# Shaping a nanobody against a nuclear transport factor 2 family protein

This site posed a problem of mixed chemistry: a binder had to cover aliphatic and aromatic side chains on a helical face while accommodating charges of both signs around its rim. The target was a nuclear transport factor 2 family protein from Bacteroidota, possibly a single domain of it, and the binder was a nanobody. All structures and binding outcomes here came from computational prediction rather than measurement.

Target sequence: MDKRAIAEAFSTGNFEPCLPYVTQETIWNTPGEQYLTGKGEIEAFCRTIAAYFASVTTDFRQLGVIEDDSGVAINGTAEFIRDGQLVSRASSCDVYRFDESNRIISIHSYCITERETPMSKKQPA

Starting nanobody: QVQLQESGGGLVQAGGSLRLSCAASGSVYDDDLWTWYRQAPGKQREWVATMLSEDMISYASSVEGRFTLSRDNAKNTVYLQMNSLKPEDTAVYYCNLFSPSASYWGQGTQVTVSS

Backbone model:
């Protein structure tokens, strides 16, 4: 996979194709939330999170991608639905750095949860 | 809306055991994620264990086989049983509850393991 494809898969929660590119030196930093290091920790956490996202409804929309020779940044939004109702919306930016062999050096995930405000947003009946 | 309170930390000799508790006040759902993190002085906060359900629990490799995460739904409480403690387990342990609507953190409890 190329750098952009790895980043897009990881940011959408499709972790399994990305795991061959994770090394013992890879960091995954979500400031204020978590800091994971190495393939073992990242794989274990990804397994739990993938099962979690399979159990809830998540509507992710990618807003943009910026890339250069060594990095990819992806921003987007996610809507979380429980019992048929929108319970929250998040804005995200995931920043990826890669080595020359397309191995992941670092993932920095910035996530801002926007509680739904009672405005024009509605859930289908 | 949810408040978390950790307890059960303290000083213990290497090879000893501690049980940490994290009690939630407020509404908790069966599919909310419970996570323990820890942070040693001068280091980044690191992941310890996550529970989706009693049948789906993941541990960091450094604690697997020694730590056990469990839940008492009647009390809205999770427990981290820490056995065979090592000096490198010394840290402030933080509880996190993640739901689709928000992420909640406790204030932390100190665990010190002496050699």
């Amino acid at each position: 996979m190329d750098k952009r494809a790895i980043a897009e898969a990881f940011s959408t929660g499709n972790f399994e194709p990305c795991l061959p590119y994770v090394t013992q030196e890879t960091i995954w930093n979500t400031p204020g939330e978590q800091y994971l290091t190495g393939k073992g920790e990242i794989e274990a956490f990804c397994r739990t999170i993938a099962a979690y996202f399979a159990s809830v409804t998540t509507d992710f929309r990618q807003l943009g991608v910026i890339e250069d020779d060594s990095g990819v940044a992806i921003n987007g939004t996610a809507e979380f639905i429980r019992d048929g109702q929108l319970v929250s919306r998040a804005s995200s930016c995931d920043v990826y750095r890669f080595d020359e062999s397309n191995r992941i050096i670092s993932i920095h995930s910035y996530c801002i949860t926007e509680r739904e405000t009672p405005m024009s947003k509605k859930q289908p009946a | 809306q949810v408040q978390l309170q950790e307890s059960g930390g303290g000083l213990v000799q290497a090879g000893g055991s501690l049980r940490l508790s994290c009690a939630a006040s407020g509404s908790v759902y069966d599919d909310d994620l419970w996570t323990w993190y820890r942070q040693a002085p001068g280091k980044q906060r690191e992941w310890v264990a996550t529970m989706l359900s009693e049948d789906m629990i993941s541990y960091a490799s450094s604690v697997e086989g020694r730590f056990t995460l469990s839940r008492d739904n009647a009390k809205n409480t999770v427990y981290l049983q820490m056995n065979s403690l090592k000096p490198e387990d010394t840290a402030v342990y933080y509880c996190n509850l993640f739901s689709p609507s928000a992420s909640y953190w406790g204030q932390g409890t100190q665990v010190t393991v002496s050699s």

Residues are numbered sequentially along each chain, not by an antibody convention. Every substitution was made in the binder, and each variant was compared with the parent sequence, meaning the best design up to that point.

## 1. Leucine 33 to methionine and serine 58 to tyrosine

Leu33, in the binder's first antigen-binding loop (CDR1), packed against the target's Tyr52. Ser58, in CDR2, hydrogen-bonded to the target's Thr48 and Ala44 backbone. Together, the substitutions conferred diminished predicted binding. No reliable pose emerged, and neither change could be blamed individually.

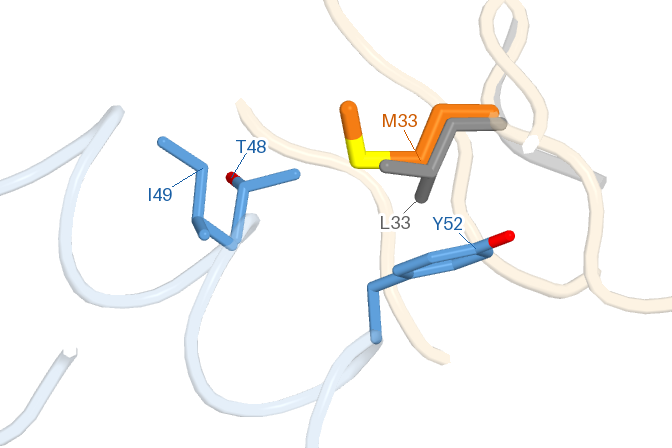
Leucine 33 to methionine is shown with target Thr48, Ile49 and Tyr52, with the old side chain gray, the new one orange and target residues blue. Here and below, any dashes link polar atoms that lie close in one sampled model; the description keeps to bonds found in a majority of the models.

## 2. Tyrosine 29 to leucine

Tyr29, in CDR1, lay against the target's Arg82. In the leucine variant, the modelled hold on the target was weaker. Its placement was uncertain, but leucine may have lacked the favorable interaction an aromatic ring can make with arginine.

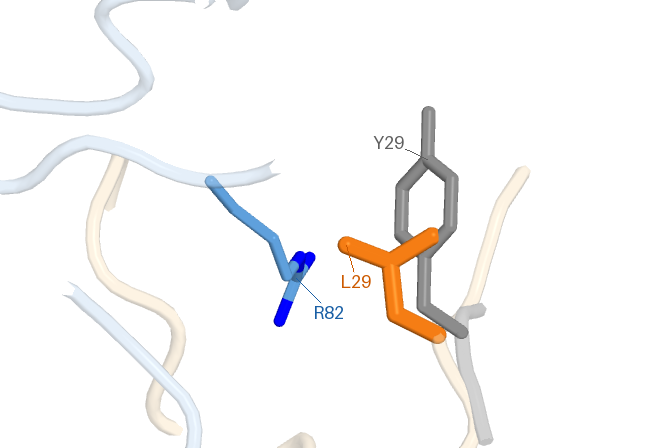
Tyrosine 29 to leucine is shown with target Arg82.

## 3. Threonine 50 to lysine

Thr50, in CDR2, rested on the target's helical Thr48. The predicted affinity with lysine trailed the parent's. No dependable pose resulted; a long, charged chain plausibly fitted poorly in this close contact.

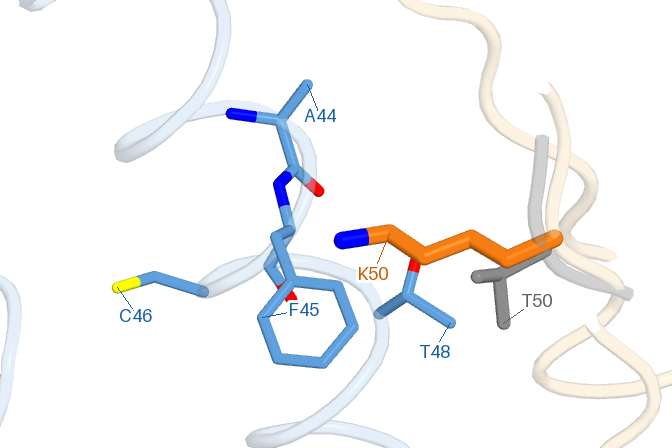
Threonine 50 to lysine is overlaid on the parent's pose near target Ala44, Phe45 and Thr48.

## 4. Leucine 33 to glutamine

This time Leu33, the partner of the target's Tyr52, changed alone. Glutamine decreased the computed affinity. The complex was poorly defined, though a polar amide probably made an inferior partner for the ring.

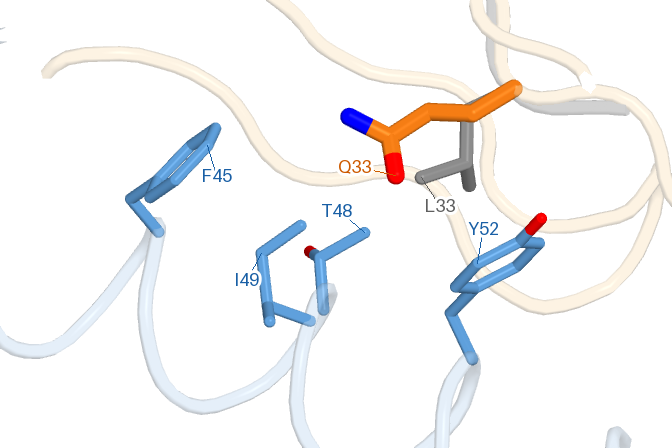
Leucine 33 to glutamine is overlaid on the parent's pose near target Ile49 and Tyr52.

## 5. Methionine 56 to asparagine and serine 101 to alanine

Met56, in CDR2, contacted the target's Ala51, while Ser101, in CDR3, grazed its Val87, Ser88 and Thr113. The pair was predicted to be roughly binding-neutral. Without a trustworthy pose, this was weak evidence of tolerance, and the parent was kept.

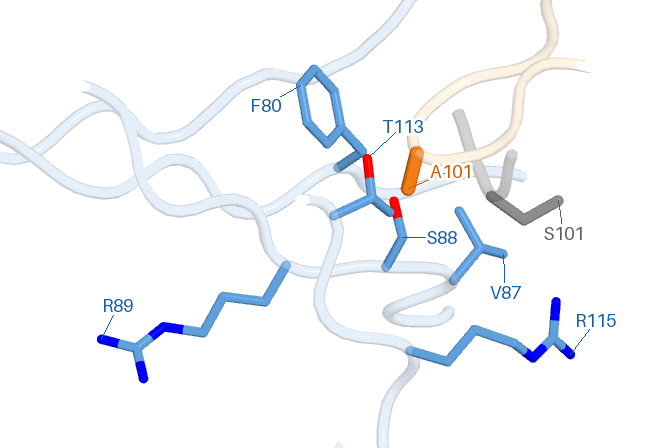
Serine 101 to alanine is overlaid on the parent's pose near target Val87, Ser88 and Thr113.

## 6. Aspartate 31 to arginine and phenylalanine 98 to leucine

Asp31, in CDR1, formed a salt bridge with the target's Arg82, and Phe98, in CDR3, brushed its Tyr52. This interface was predicted to bind better, and both substitutions entered the parent sequence.

Arg31 packed on the target's Ser55 and formed a salt bridge with Asp83, despite lying near the like-charged Arg82. Leu98 lightly touched the target's Ile49 and Tyr52. The new charge pairing may have helped, but neither substitution was tested alone.

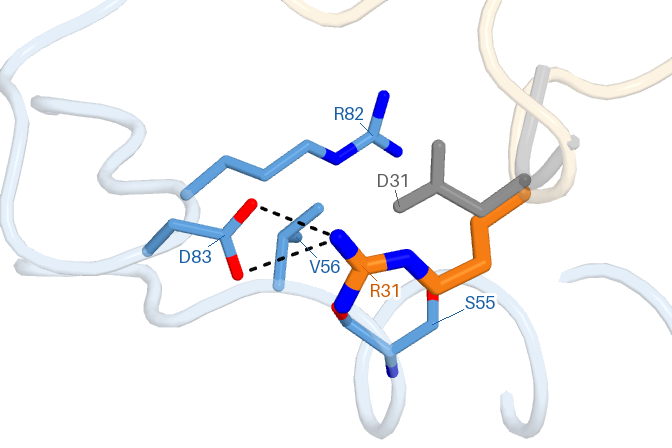
Aspartate 31 to arginine is shown with target Ser55, Arg82 and Asp83.

## 7. Leucine 98 to aspartate

Leu98 sat at the edge of the target's Ile49 and Tyr52. Judged against the parent, aspartate conferred greatly diminished predicted binding. No convincing pose was found. Stripping water from a carboxylate beside these hydrophobic groups was probably costly.

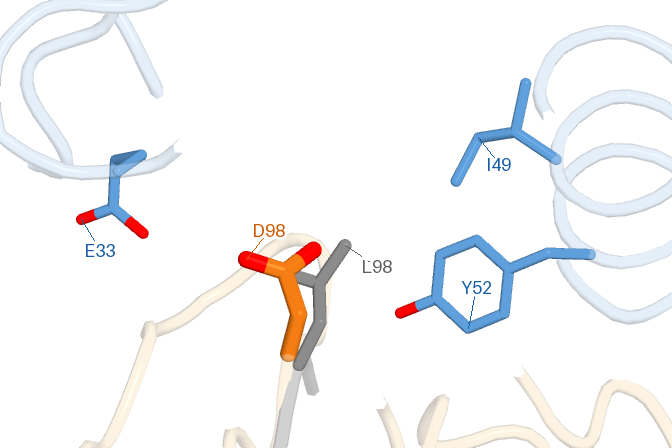
Leucine 98 to aspartate is overlaid on the parent's pose near target Glu33, Ile49 and Tyr52.

## 8. Leucine 33 to isoleucine and proline 100 to glycine

Leu33 now contacted the target's Ile49 and Tyr52. Pro100, in CDR3, packed among its Tyr52, Phe80, Arg82 and Val87, with a backbone hydrogen bond to Ser88. The variant's modelled hold was far weaker, and its pose unresolved. Glycine could have cost packing and loop rigidity, although isoleucine's different branching might also have mattered.

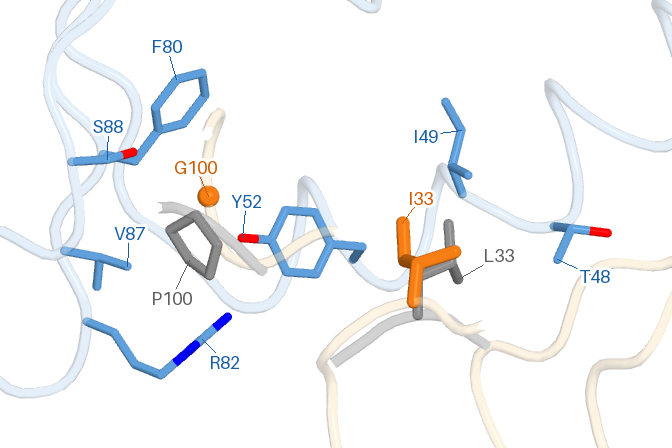
Proline 100 to glycine and leucine 33 to isoleucine are shown with target Ile49, Tyr52, Phe80 and Val87.

## 9. Tyrosine 29 to glutamate

Tyr29 still leaned on the target's Arg82. The predicted affinity with glutamate exceeded the parent's, and the substitution was carried forward.

Glu29 formed a salt bridge with Arg82, which apparently outweighed repulsion from the target's nearby Asp83. The binder's CDR3 contacts also shifted: Leu98 packed on the target's Tyr52, and Pro100 gained Val56 while losing Phe80.

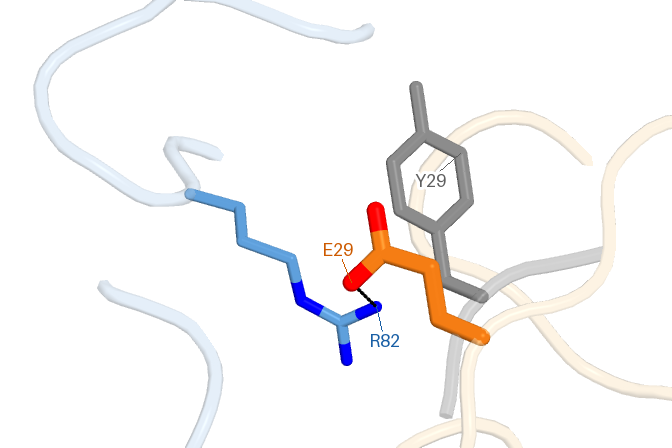
Tyrosine 29 to glutamate is shown with target Arg82.

## 10. Leucine 33 to glycine

Leu33 remained against the target's Tyr52. Glycine sharply decreased the computed affinity. No pose could be trusted, but removing the side chain presumably sacrificed hydrophobic packing and loosened CDR1.

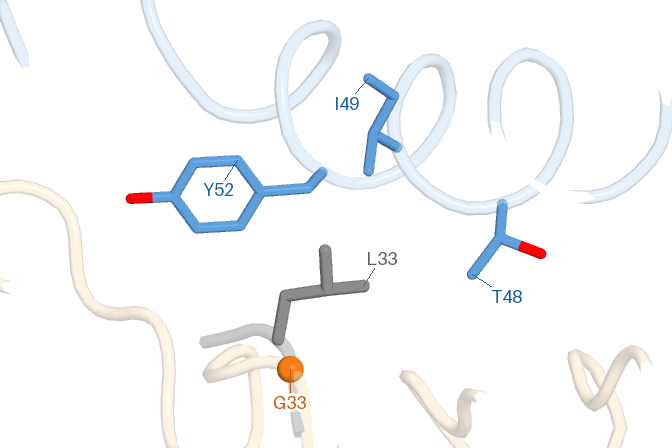
Leucine 33 to glycine is shown with target Thr48, Ile49 and Tyr52.

## 11. Proline 100 to tyrosine

Pro100 contacted the target's Val56, Arg82 and Val87, and its backbone bonded to Ser88. Tyrosine was a predicted loss for binding.

Tyr100 added packing on the target's Phe80 and hydrogen bonds to Tyr52 and Arg82, and the binder's Ser101 gained contacts too. However, the backbone bond from position 100 to Ser88 disappeared, as did the binder's Arg31 salt bridge to Asp83. The larger ring may have disturbed more useful interactions than it supplied.

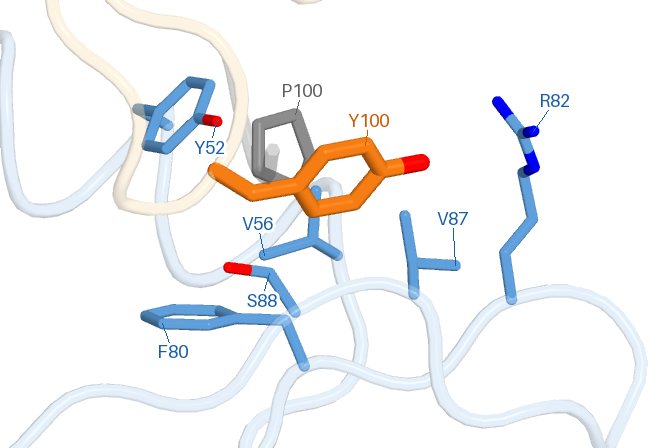
Proline 100 to tyrosine is shown with target Tyr52, Phe80, Arg82 and Ser88.

## 12. Aspartate 32 to leucine and leucine 52 to arginine

Asp32, in CDR1, made a salt bridge with the target's Arg82, while Leu52, in CDR2, covered its Ala51 and Tyr52. This interface was predicted to bind far worse, with no credible pose. Either losing the salt bridge or crowding the helix with a charged group could have been responsible.

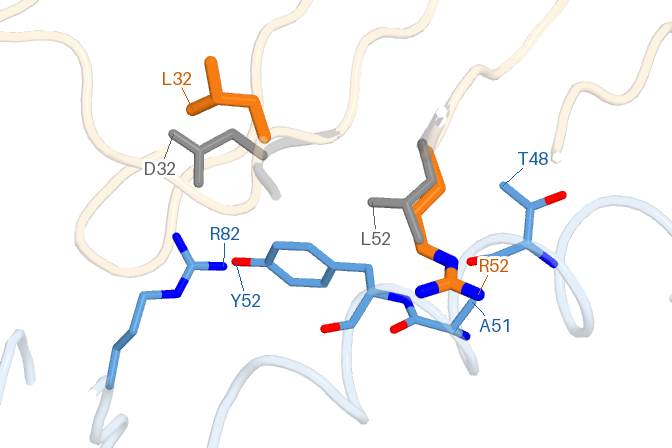
Leucine 52 to arginine and aspartate 32 to leucine are overlaid on the parent's pose near target Ala51, Tyr52 and Arg82.

## 13. Serine 99 to proline

Ser99, in CDR3, only skimmed the target's Tyr52. Relative to the parent, proline conferred diminished predicted binding.

Pro99 made similarly slight contact. Other contacts appeared, but the binder's Arg31 lost its packing on the target's Ser55 and a backbone hydrogen bond to Arg82. Proline's constrained backbone may have shifted how the loops sat.

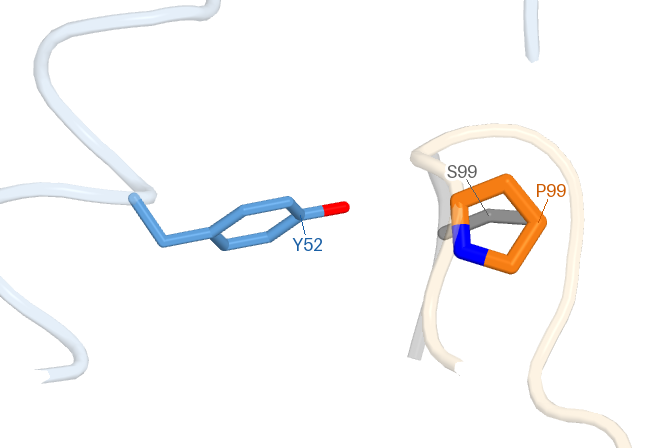
Serine 99 to proline is shown with target Tyr52.

## 14. Glutamate 29 to tryptophan

Glu29 was paired with the target's Arg82. In the tryptophan variant, the modelled hold was much weaker.

Trp29 packed on Arg82 without a salt bridge, and the binder's Arg31 lost its own bridge to the target's Asp83. Across the variants, charge complementarity seemed to matter more here than hydrophobic or aromatic surface.

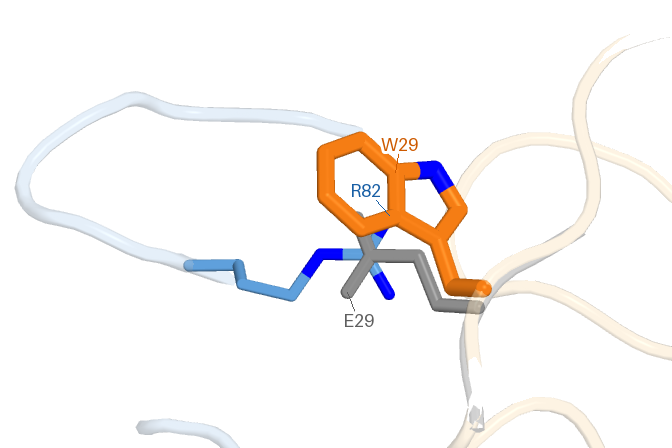
Glutamate 29 to tryptophan is shown with target Arg82.

## 15. Leucine 52 to alanine

The binder's Leu52 lay over the target's Ala51 and Tyr52. The predicted affinity with alanine surpassed the parent's, and this variant became the parent sequence.

Ala52 packed on the target's Thr48 instead. The binder's Tyr37 gained a hydrogen bond to the target's Gln34, and Pro100 regained Tyr52, while Met56 left Ala51. A smaller side chain perhaps let the binder settle more comfortably against the helix.

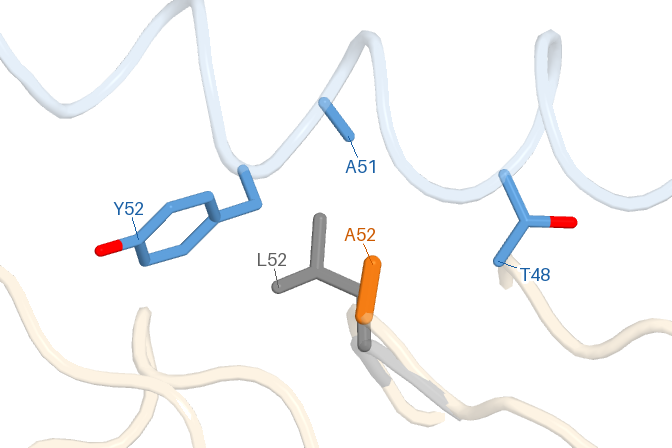
Leucine 52 to alanine is shown with target Thr48, Ala51 and Tyr52.

## 16. Leucine 33 to phenylalanine and serine 101 to leucine

Leu33 packed against the target's Ile49 and Tyr52, while Ser101 just reached its Val87, Ser88 and Thr113. The double change greatly decreased computed affinity and left the pose uncertain. Both replacements were bulkier, so crowding at either position was possible.

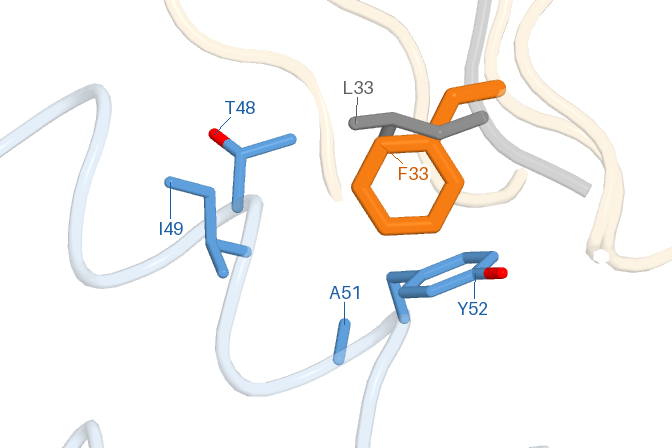
Leucine 33 to phenylalanine is shown with target Ile49, Ala51 and Tyr52.

## 17. Serine 103 to arginine

Ser103, in CDR3, made only marginal contact with the target's Glu33. Arginine was approximately binding-neutral in the prediction and was not retained. It formed a salt bridge with Glu33, but competition from water may have cancelled the benefit.

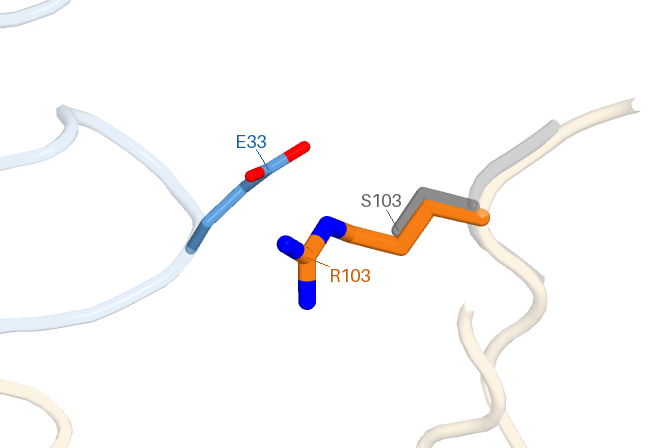
Serine 103 to arginine is shown with target Glu33.

## What the predictions favored

The best design was variant 15, carrying Glu29, Arg31, Ala52 and Leu98. It was predicted to bind far better than the starting nanobody, although its interface was modelled with only moderate confidence.

Final nanobody: QVQLQESGGGLVQAGGSLRLSCAASGSVEDRDLWTWYRQAPGKQREWVATMASEDMISYASSVEGRFTLSRDNAKNTVYLQMNSLKPEDTAVYYCNLLSPSASYWGQGTQVTVSS

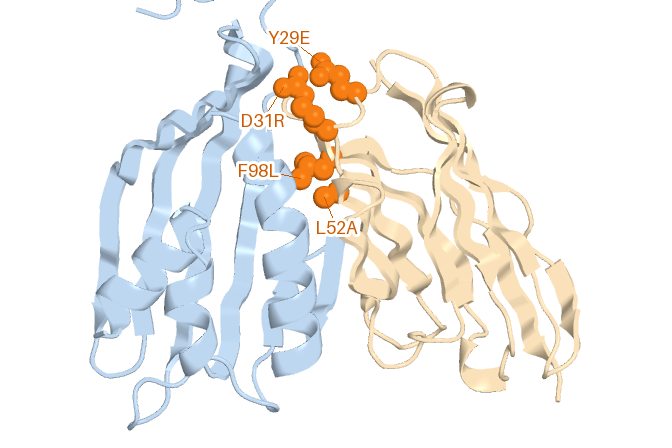
The final complex is shown with the target pale blue, the binder pale orange and side chains differing from the start as orange spheres.

The binder's framework supplied a largely untested foundation. Trp47 packed on the target's Leu36, Glu41, Ala44 and Phe45, while Tyr37, Gln44, Arg45 and Trp105 met the strand spanning the target's Glu33 to Tyr35.

Around the target's Ile49 and Tyr52, the predictions favored moderately sized hydrophobic side chains, namely the binder's Leu33 and Leu98, with Pro100 reaching toward the target's Val87. Near the target's Thr48, they favored compact residues: Thr50, Ala52 and the hydrogen-bonding Ser58. At the charged rim, they favored the binder's Glu29 and Asp32 facing the target's Arg82, with Arg31 reaching its Asp83, although the evidence for binder positions 31, 32 and 58 came from paired substitutions.

The predictions argued against replacing the binder's Leu33 or Pro100, placing lysine at 50 or aspartate at 98, putting proline at 99, or substituting a hydrophobic group for the acid at 29.